# Shaping a minibinder against a Bosea DNA transformation protein

A site that mixes aromatic and methionine side chains with arginines and a lysine poses an awkward chemical problem. A binder has to cover the greasy surface closely while leaving the charged groups either solvated or suitably paired. That was the task here, and the target was a DNA transformation protein from an unclassified Bosea, possibly just one domain of it.

Target sequence: MEVAALEDVFAPLGPVQIRRMFGGRGIYADGLMFALEIGGVIYLKTCEANRSAFRESGSEPFRYVSRGAERETSYWRLPDNALDDPDILAGWVTLARQAATTTATVRRRGSLARKLPR

Starting minibinder, 94 residues: QFAKEVLEDLLESMDPEDREEYMKKYDEAEEETGISLDALAIILWEIAKDLLGLDEPPKIMENFESEEAAKKFLRLQAAFLRDILAPDYEEENQ

Predicted complex (target, then binder):
């Protein structure tokens, strides 16, 4: 997928930054990655609290194989109808940005606890 | 030090055998190139290739303005891969 096409998808939803990564692109808001693009497919970050909504929509996680076992990631495919309707897209992106914020908060707590010497 | 810290942080999310294999590849790449940032880039690409099932070379083949720009880019690659590999909650120590 062209970078301009990705920019067009997300531009109505607020400022995003798209960065080239090995194997694809990362889509960031407020310094946090909330989506990625691999092979023309957009995946949105999920968390335990909102993952069921993606599953019920018929979405599927990005999967990889490690040592002969398939593993699921926290990134789930953007539901097919979202690209046809900006309001539907905005709803899914809101969930993804919430997941990114939740993950960052947990990591900040752990990092802060480890990095505060007396 | 920078390169190893970035790589070790990423590899914590992997099985011990995979961690050992990638670290060995890093040591070999550092010995061959003499440059730890080049070695890190090579290993991060290998991890991305293995994780994402890719057969193509990296799409990012650019010169960096500075060592600082290269470090920033490599941190982003490592964070990208770690985010894919790690669960979305903090693990409890058990």
């Amino acid at each position: 997928m062209e970078v301009a096409a990705l920019e067009d998808v997300f531009a109505p939803l607020g400022p995003v930054q798209i960065r080239r990564m090995f194997g694809g692109r990362g889509i960031y808001a407020d310094g946090l990655m909330f989506a990625l693009e691999i092979g023309g497919v957009i995946y949105l970050k999920t968390c335990e609290a909102n993952r069921s909504a993606f599953r019920e929509s018929g979405s599927e996680p990005f999967r990889y194989v490690s040592r002969g076992a398939e593993r699921e990631t926290s990134y789930w495919r953007l539901p097919d109808n979202a690209l046809d309707d900006p309001d539907i897209l905005a709803g899914w992106v809101t969930l993804a940005r919430q997941a990114a914020t939740t993950t960052a908060t947990v990591r900040r707590r752990g990092s802060l606890a480890r990095k505060l010497p007396r | 030090q920078f390169a190893k810290e970035v790589l070790e942080d990423l590899l914590e999310s992997m099985d011990p055998e995979d961690r050992e294999e990638y670290m060995k590849k890093y040591d070999e790449a550092e010995e061959e190139t003499g440059i730890s940032l080049d070695a890190l880039a090579i290993i991060l690409w290998e991890i991305a290739k293995d994780l994402l099932g890719l057969d193509e070379p990296p799409k990012i083949m650019e010169n960096f303005e500075s060592e600082e720009a290269a470090k920033k880019f490599l941190r982003l690659q490592a964070a990208f891969l770690r985010d894919i590999l790690a669960p979305d909650y903090e693990e409890e120590n058990q």

None of these binders was made or assayed; all structures and binding effects are computed predictions. Each round was built on and compared with the baseline, meaning the best design up to that point, and mutations were carried forward only when they improved on it.

## Round 1: D88A

D88A left predicted binding essentially unchanged. From its loop, the binder's D88 had formed a salt bridge with target R51, hydrogen-bonded to the backbone of target E48 and rested against target C47. Alanine only grazed target S74. The pose also shifted, separating binder P58 from target F22 and binder I60 from target R20. The aspartate's polar network apparently contributed little net benefit, as often happens where water competes for the same groups.

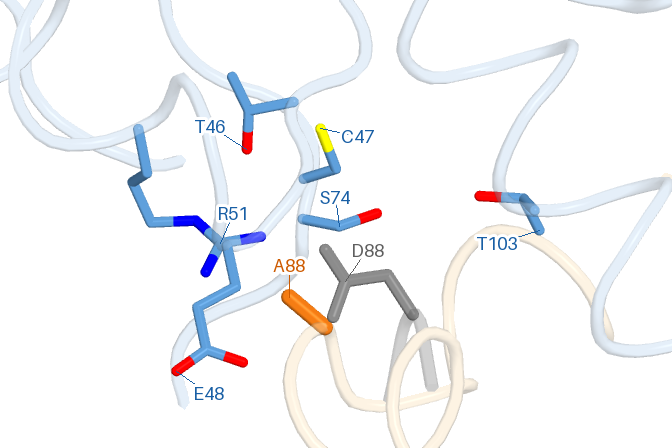
D88A, with the old side chain in gray, the new one in orange, and target residues including C47, E48, R51 and S74 in blue. Here and below, any dashes link polar atoms that lie close in one sampled model; a bond that most other predictions lack is treated as absent in the text.

## Round 2: E17Q/A48V

The pair E17Q/A48V made no appreciable difference to predicted binding. In binder helix 2, glutamine stayed against target R67, with a hydrogen bond replacing the salt bridge. In helix 3, valine contacted target F22 as alanine had. Both positions kept their partners, which may explain the flat result.

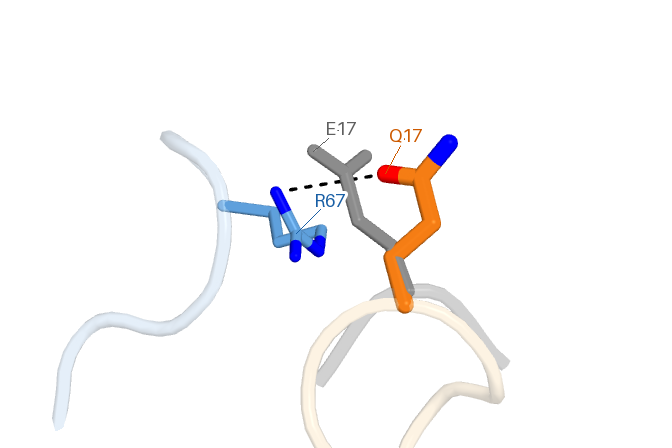
E17Q beside target R67.

## Round 3: L51F/D83S

L51F/D83S was predicted to strengthen binding and became the baseline. In binder helix 3, phenylalanine kept the leucine's contact with target Y64 and also reached target S66. In helix 4, serine preserved the hydrogen bond to target Y75 but gave up the aspartate's salt bridge with target K45 and its packing against target M33 and Y75. Binder F80 also gained contact with target R25.

An aromatic ring may suit the tyrosine better, and serine may be cheaper to desolvate than a carboxylate beside hydrophobic groups. Because the mutations came together, neither can be given the credit.

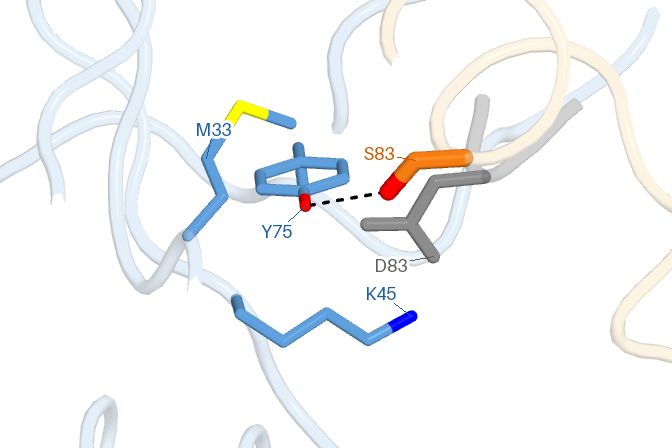
D83S with target M33, K45 and Y75.

## Round 4: L44Q

Predicted binding was sharply reduced by L44Q. The leucine, in binder helix 3, had lain against target F22, and with glutamine the binder could not be placed reliably on the target. There were therefore no trustworthy new contacts to read, but a polar amide is plausibly a poor substitute for hydrocarbon beside a phenyl ring.

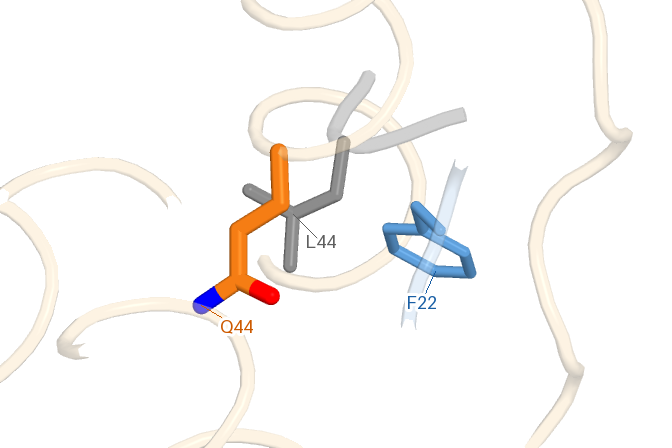
L44Q and target F22.

## Round 5: M14L

M14L improved predicted binding and joined L51F/D83S in the baseline. Neither residue at this binder loop position touched the target consistently, and the only contact change was that binder F51 no longer reached target S66. The contacts do not explain the gain, although an effect on the binder's own packing is possible.

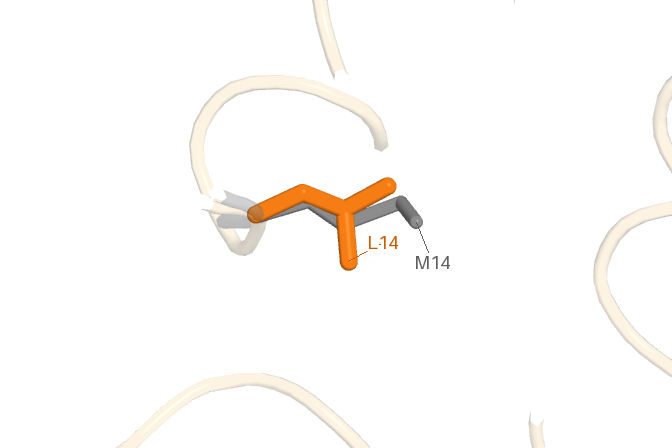
M14L, with no target residue near enough to show.

## Round 6: D18E/R82E

Together, D18E/R82E were predicted to weaken binding. In binder helix 2, the longer glutamate kept the hydrogen bond to target S66 and touched target R67, but lost the salt bridge to it. In helix 4, R82E turned a like-charge encounter with target R107 into a salt bridge.

That new pairing looked attractive, yet the design as a whole suffered. Poorer geometry at binder position 18 is one possible cause, though the two mutations were not separated.

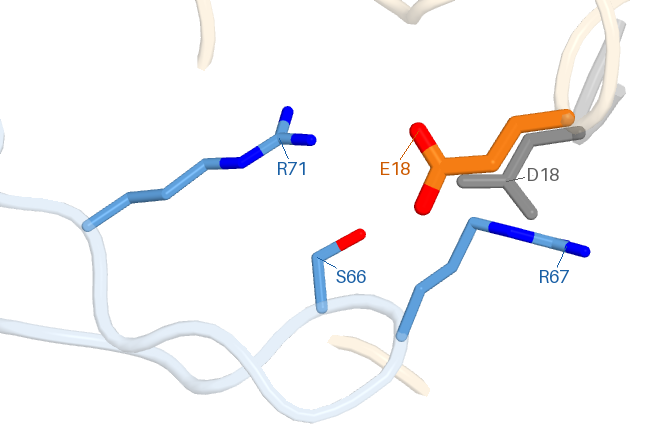
D18E near target S66, R67 and R71.

## Round 7: D18Q/L54H

D18Q/L54H diminished predicted binding. Glutamine only brushed target S66 and R67, losing the aspartate's hydrogen bond and salt bridge. In the binder loop after helix 3, histidine remained against target G23 and added a hydrogen bond to its backbone, while binder F80 lost contact with target L36.

Both replacements of binder D18 had now accompanied a decline, which suggests that the short carboxylate mattered. Putting a polar ring in place of leucine could also have contributed.

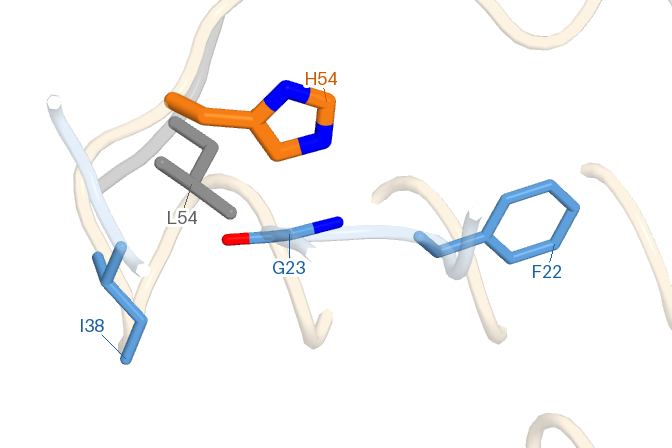
L54H with target F22, G23 and I38.

## Round 8: A86Y/E91T

With A86Y/E91T, predicted binding stayed about level. Both positions lie in the binder's C-terminal loop. Tyrosine reached target R107, where alanine had had no steady partner, and position 91 made no lasting contact before or after. The added contact was not enough to change the baseline.

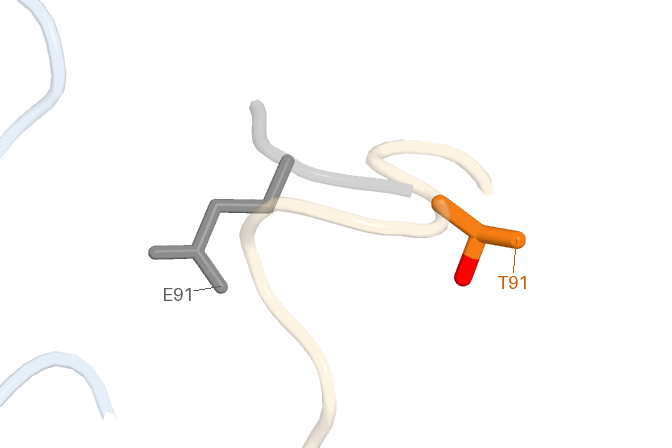
E91T, with the old binder overlaid on the new pose and no target residue close enough to draw.

## Round 9: L44R

L44R was predicted to weaken binding severely. As with glutamine, replacing the helix 3 leucine that contacted target F22 left no dependable model of the complex. Arginine can pair with aromatic rings in other settings, but the two results suggest that this position needed a nonpolar side chain, for the interface, the binder's fold or both.

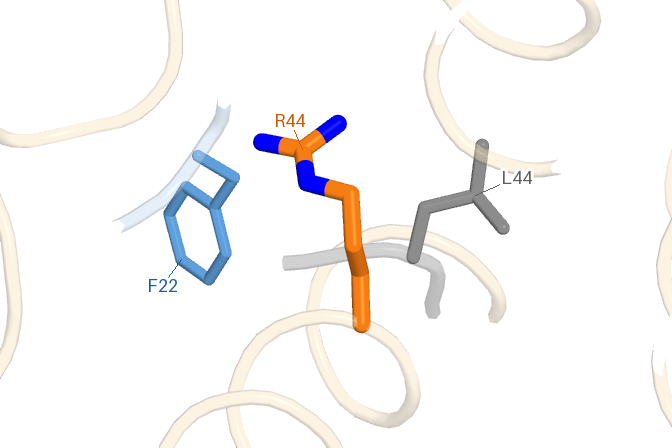
L44R and target F22.

## Round 10: E17D

Predicted binding was unchanged by E17D. The shorter acid in binder helix 2 lost the salt bridge to target R67, but still lay against it and made a hydrogen bond involving the backbone. As in round 2, this particular salt bridge appeared dispensable.

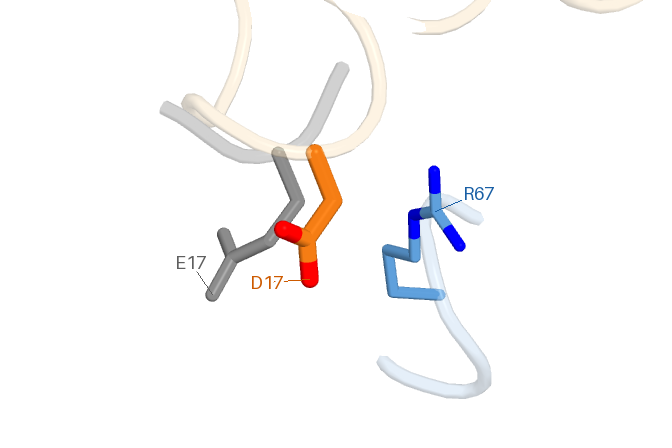
E17D next to target R67.

## Round 11: E12Q

E12Q had no clear effect on predicted binding. Neither glutamate nor glutamine at this site in binder helix 1 held a steady contact with the target, so removing the charge had little to disturb at the interface.

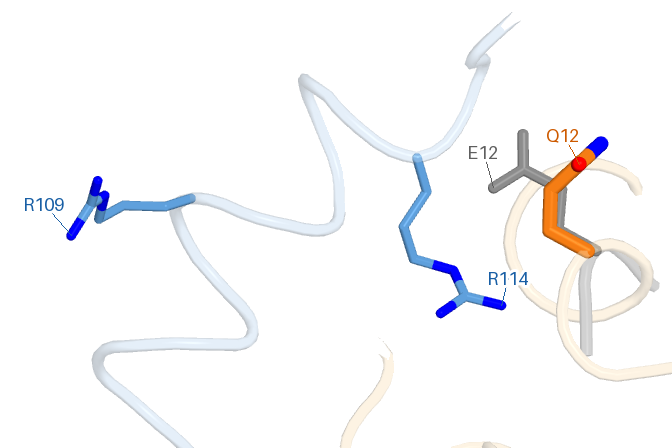
E12Q with target R109 and R114.

## Round 12: F80R

F80R greatly reduced predicted binding. From binder helix 4, the phenylalanine had covered a patch formed by target M21, G24, G26, M33 and L36. With arginine, no convincing bound arrangement emerged. Methionines, leucine and the flat surface left by glycines suit an aromatic ring, and they probably offered little compensation for burying a charge.

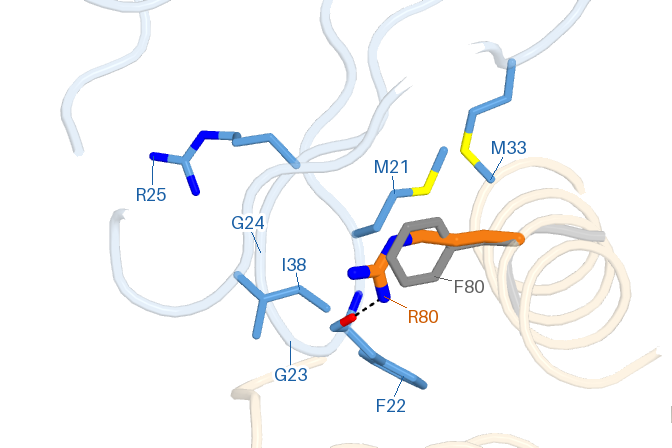
F80R amid target residues including M21, F22, G24 and M33.

## Round 13: D15G/E56Q

The combination D15G/E56Q left predicted binding where it was. Both are binder loop positions. Glycine removed a hydrogen bond to target S66, and position 56 had no steady partner in either form. Elsewhere, binder Y89 gained contact with target R107. These changes were presumably small or offsetting.

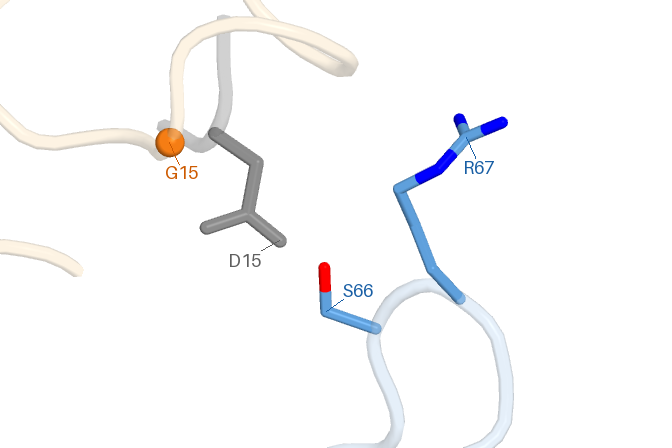
D15G near target S66 and R67.

## Round 14: D88F

D88F was predicted to neither boost nor diminish binding. The loop aspartate's salt bridge with target R51 disappeared, and phenylalanine only skimmed target R107, against which binder R82 now also rested. With small and large replacements both tolerated, binder position 88 seemed to carry little of the interface.

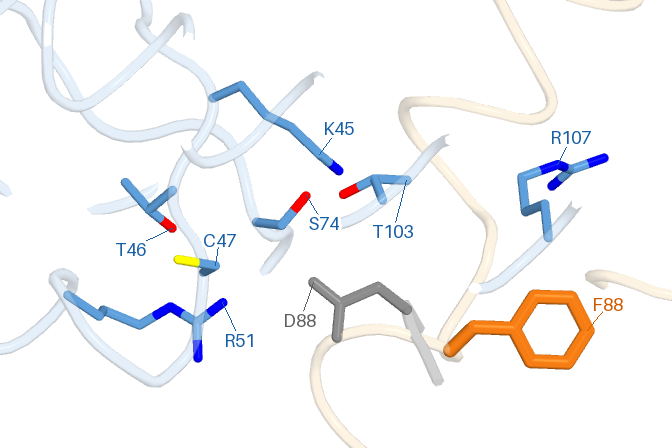
D88F with target residues including C47, R51, S74 and R107.

## Round 15: E17L/E91D

After E17L/E91D, predicted binding was about the same. Leucine lay against target R67 without a salt bridge, which is reasonable given arginine's aliphatic stem. The aspartate at binder position 91, previously a site without a steady partner, came near the like charge of target E48. The pair showed no net penalty.

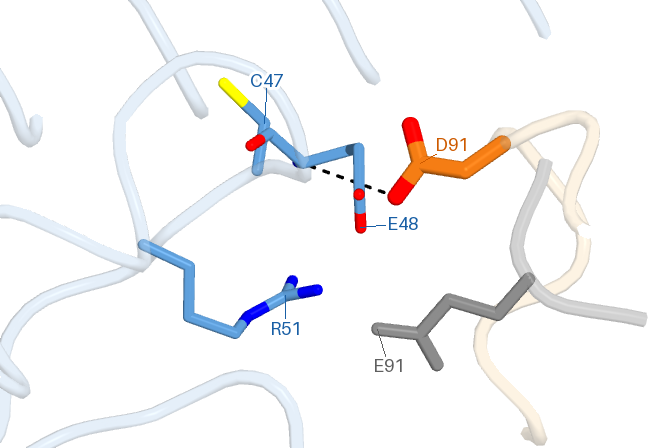
E91D near target C47, E48 and R51, with the old binder overlaid on the new pose.

## Round 16: E12Y/L76F

Predicted binding was reduced with E12Y/L76F. Binder position 12 still had no lasting target contact, and phenylalanine in helix 4 touched target R19 and M21 just as leucine had. The contacts leave the loss unexplained. Crowding by the larger ring at position 76 is conceivable, but the tyrosine cannot be ruled out.

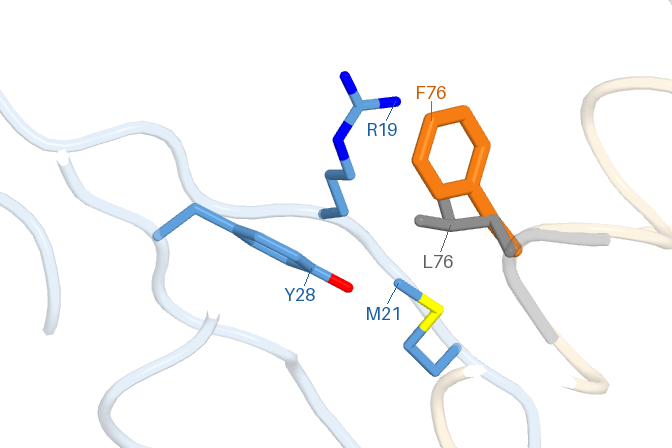
L76F with target R19, M21 and Y28.

## Round 17: F51W

F51W was predicted to diminish binding markedly. Tryptophan kept the helix 3 contact with target Y64 and added target S66, so the contacts alone gave no warning. Phenylalanine had touched those same residues in round 3. The size or shape of the indole was thus a likelier problem than its choice of partners.

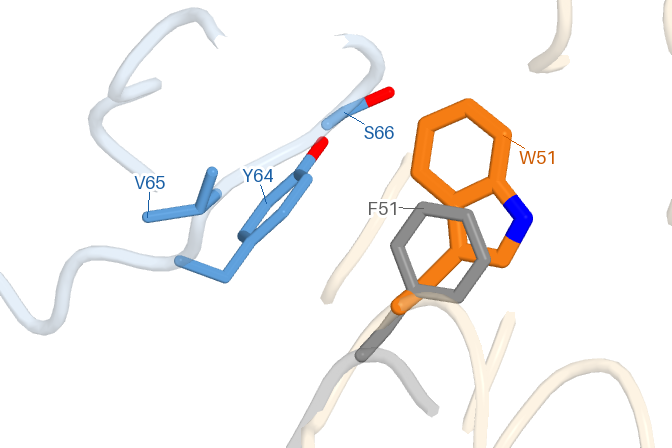
F51W beside target Y64, V65 and S66.

## Round 18: E17R

The charge reversal E17R left predicted binding unchanged. Arginine still lay against target R67, now with like charges close together, while binder D15 formed a salt bridge with that same target residue. A neighboring acid may have compensated, in keeping with the tolerance seen for every substitution tried at binder position 17.

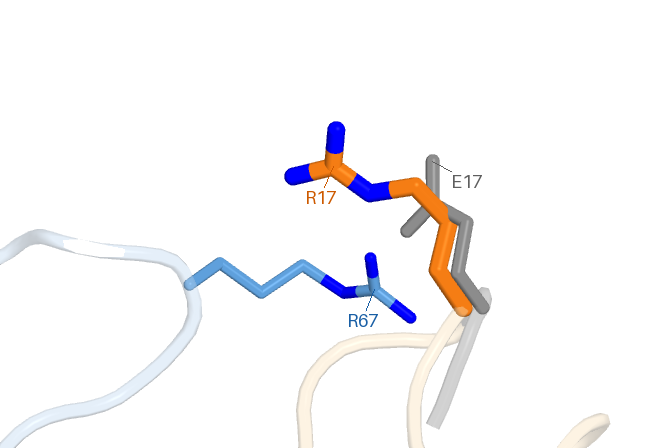
E17R alongside target R67.

## Round 19: W45H

W45H was predicted to boost binding substantially and became the baseline. The tryptophan in binder helix 3 had pressed against target F22, whereas histidine hardly reached it. The surroundings rearranged: binder L54 traded target G23 for F22 and G24, and binder E56 also came against target F22. Meanwhile, binder F73 lost contact with target F22, and binder Q77 lost target M21.

One reading is that removing the bulky indole let the following binder loop close around the target's phenylalanine. The benefit would then have come mostly through neighboring residues.

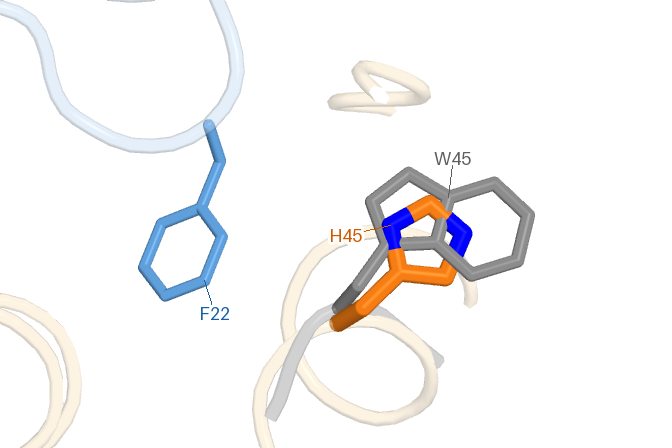
W45H and target F22.

## The resulting design

The best design overall carried M14L/W45H/L51F/D83S. Its predicted binding was much improved over the start, and its interface was modelled with confidence.

Final sequence: QFAKEVLEDLLESLDPEDREEYMKKYDEAEEETGISLDALAIILHEIAKDFLGLDEPPKIMENFESEEAAKKFLRLQAAFLRSILAPDYEEENQ

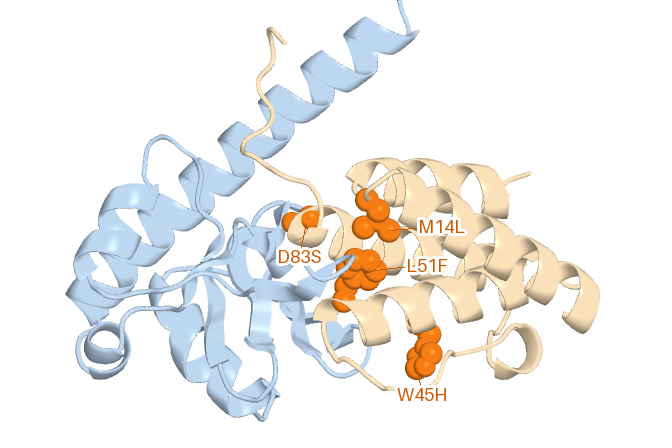
The whole final complex, with the target in pale blue, the binder in pale orange and the side chains that differ from the start as orange spheres.

## What this target wants from a binder

The predictions favored a close, largely nonpolar fit around target F22, supplied in the final model by binder L44, A48, L54, E56, Q77, F80 and L81. Leucine at binder position 44 and phenylalanine at 80, which also covered target M21, G26 and M33, looked like anchors. Binder E56 added a backbone-to-backbone hydrogen bond with target F22 and a salt bridge with target R20, though its role in that arrangement was not probed.

Side-chain size seemed to matter too. Histidine was favored over tryptophan at binder position 45, and phenylalanine over tryptophan at 51, facing target Y64. Leucine was preferred to methionine at binder position 14, despite making no steady target contact.

Among polar groups, the predictions favored designs with binder S83 hydrogen-bonded to target Y75 and binder D18 engaging target S66 and R67, although both inferences rest on paired mutations. Binder positions 17 and 88 accepted every replacement tried, despite their original salt bridges. The clearest things to avoid, by these predictions, were polar or charged side chains at binder position 44, arginine at 80, and tryptophan at 45 or 51.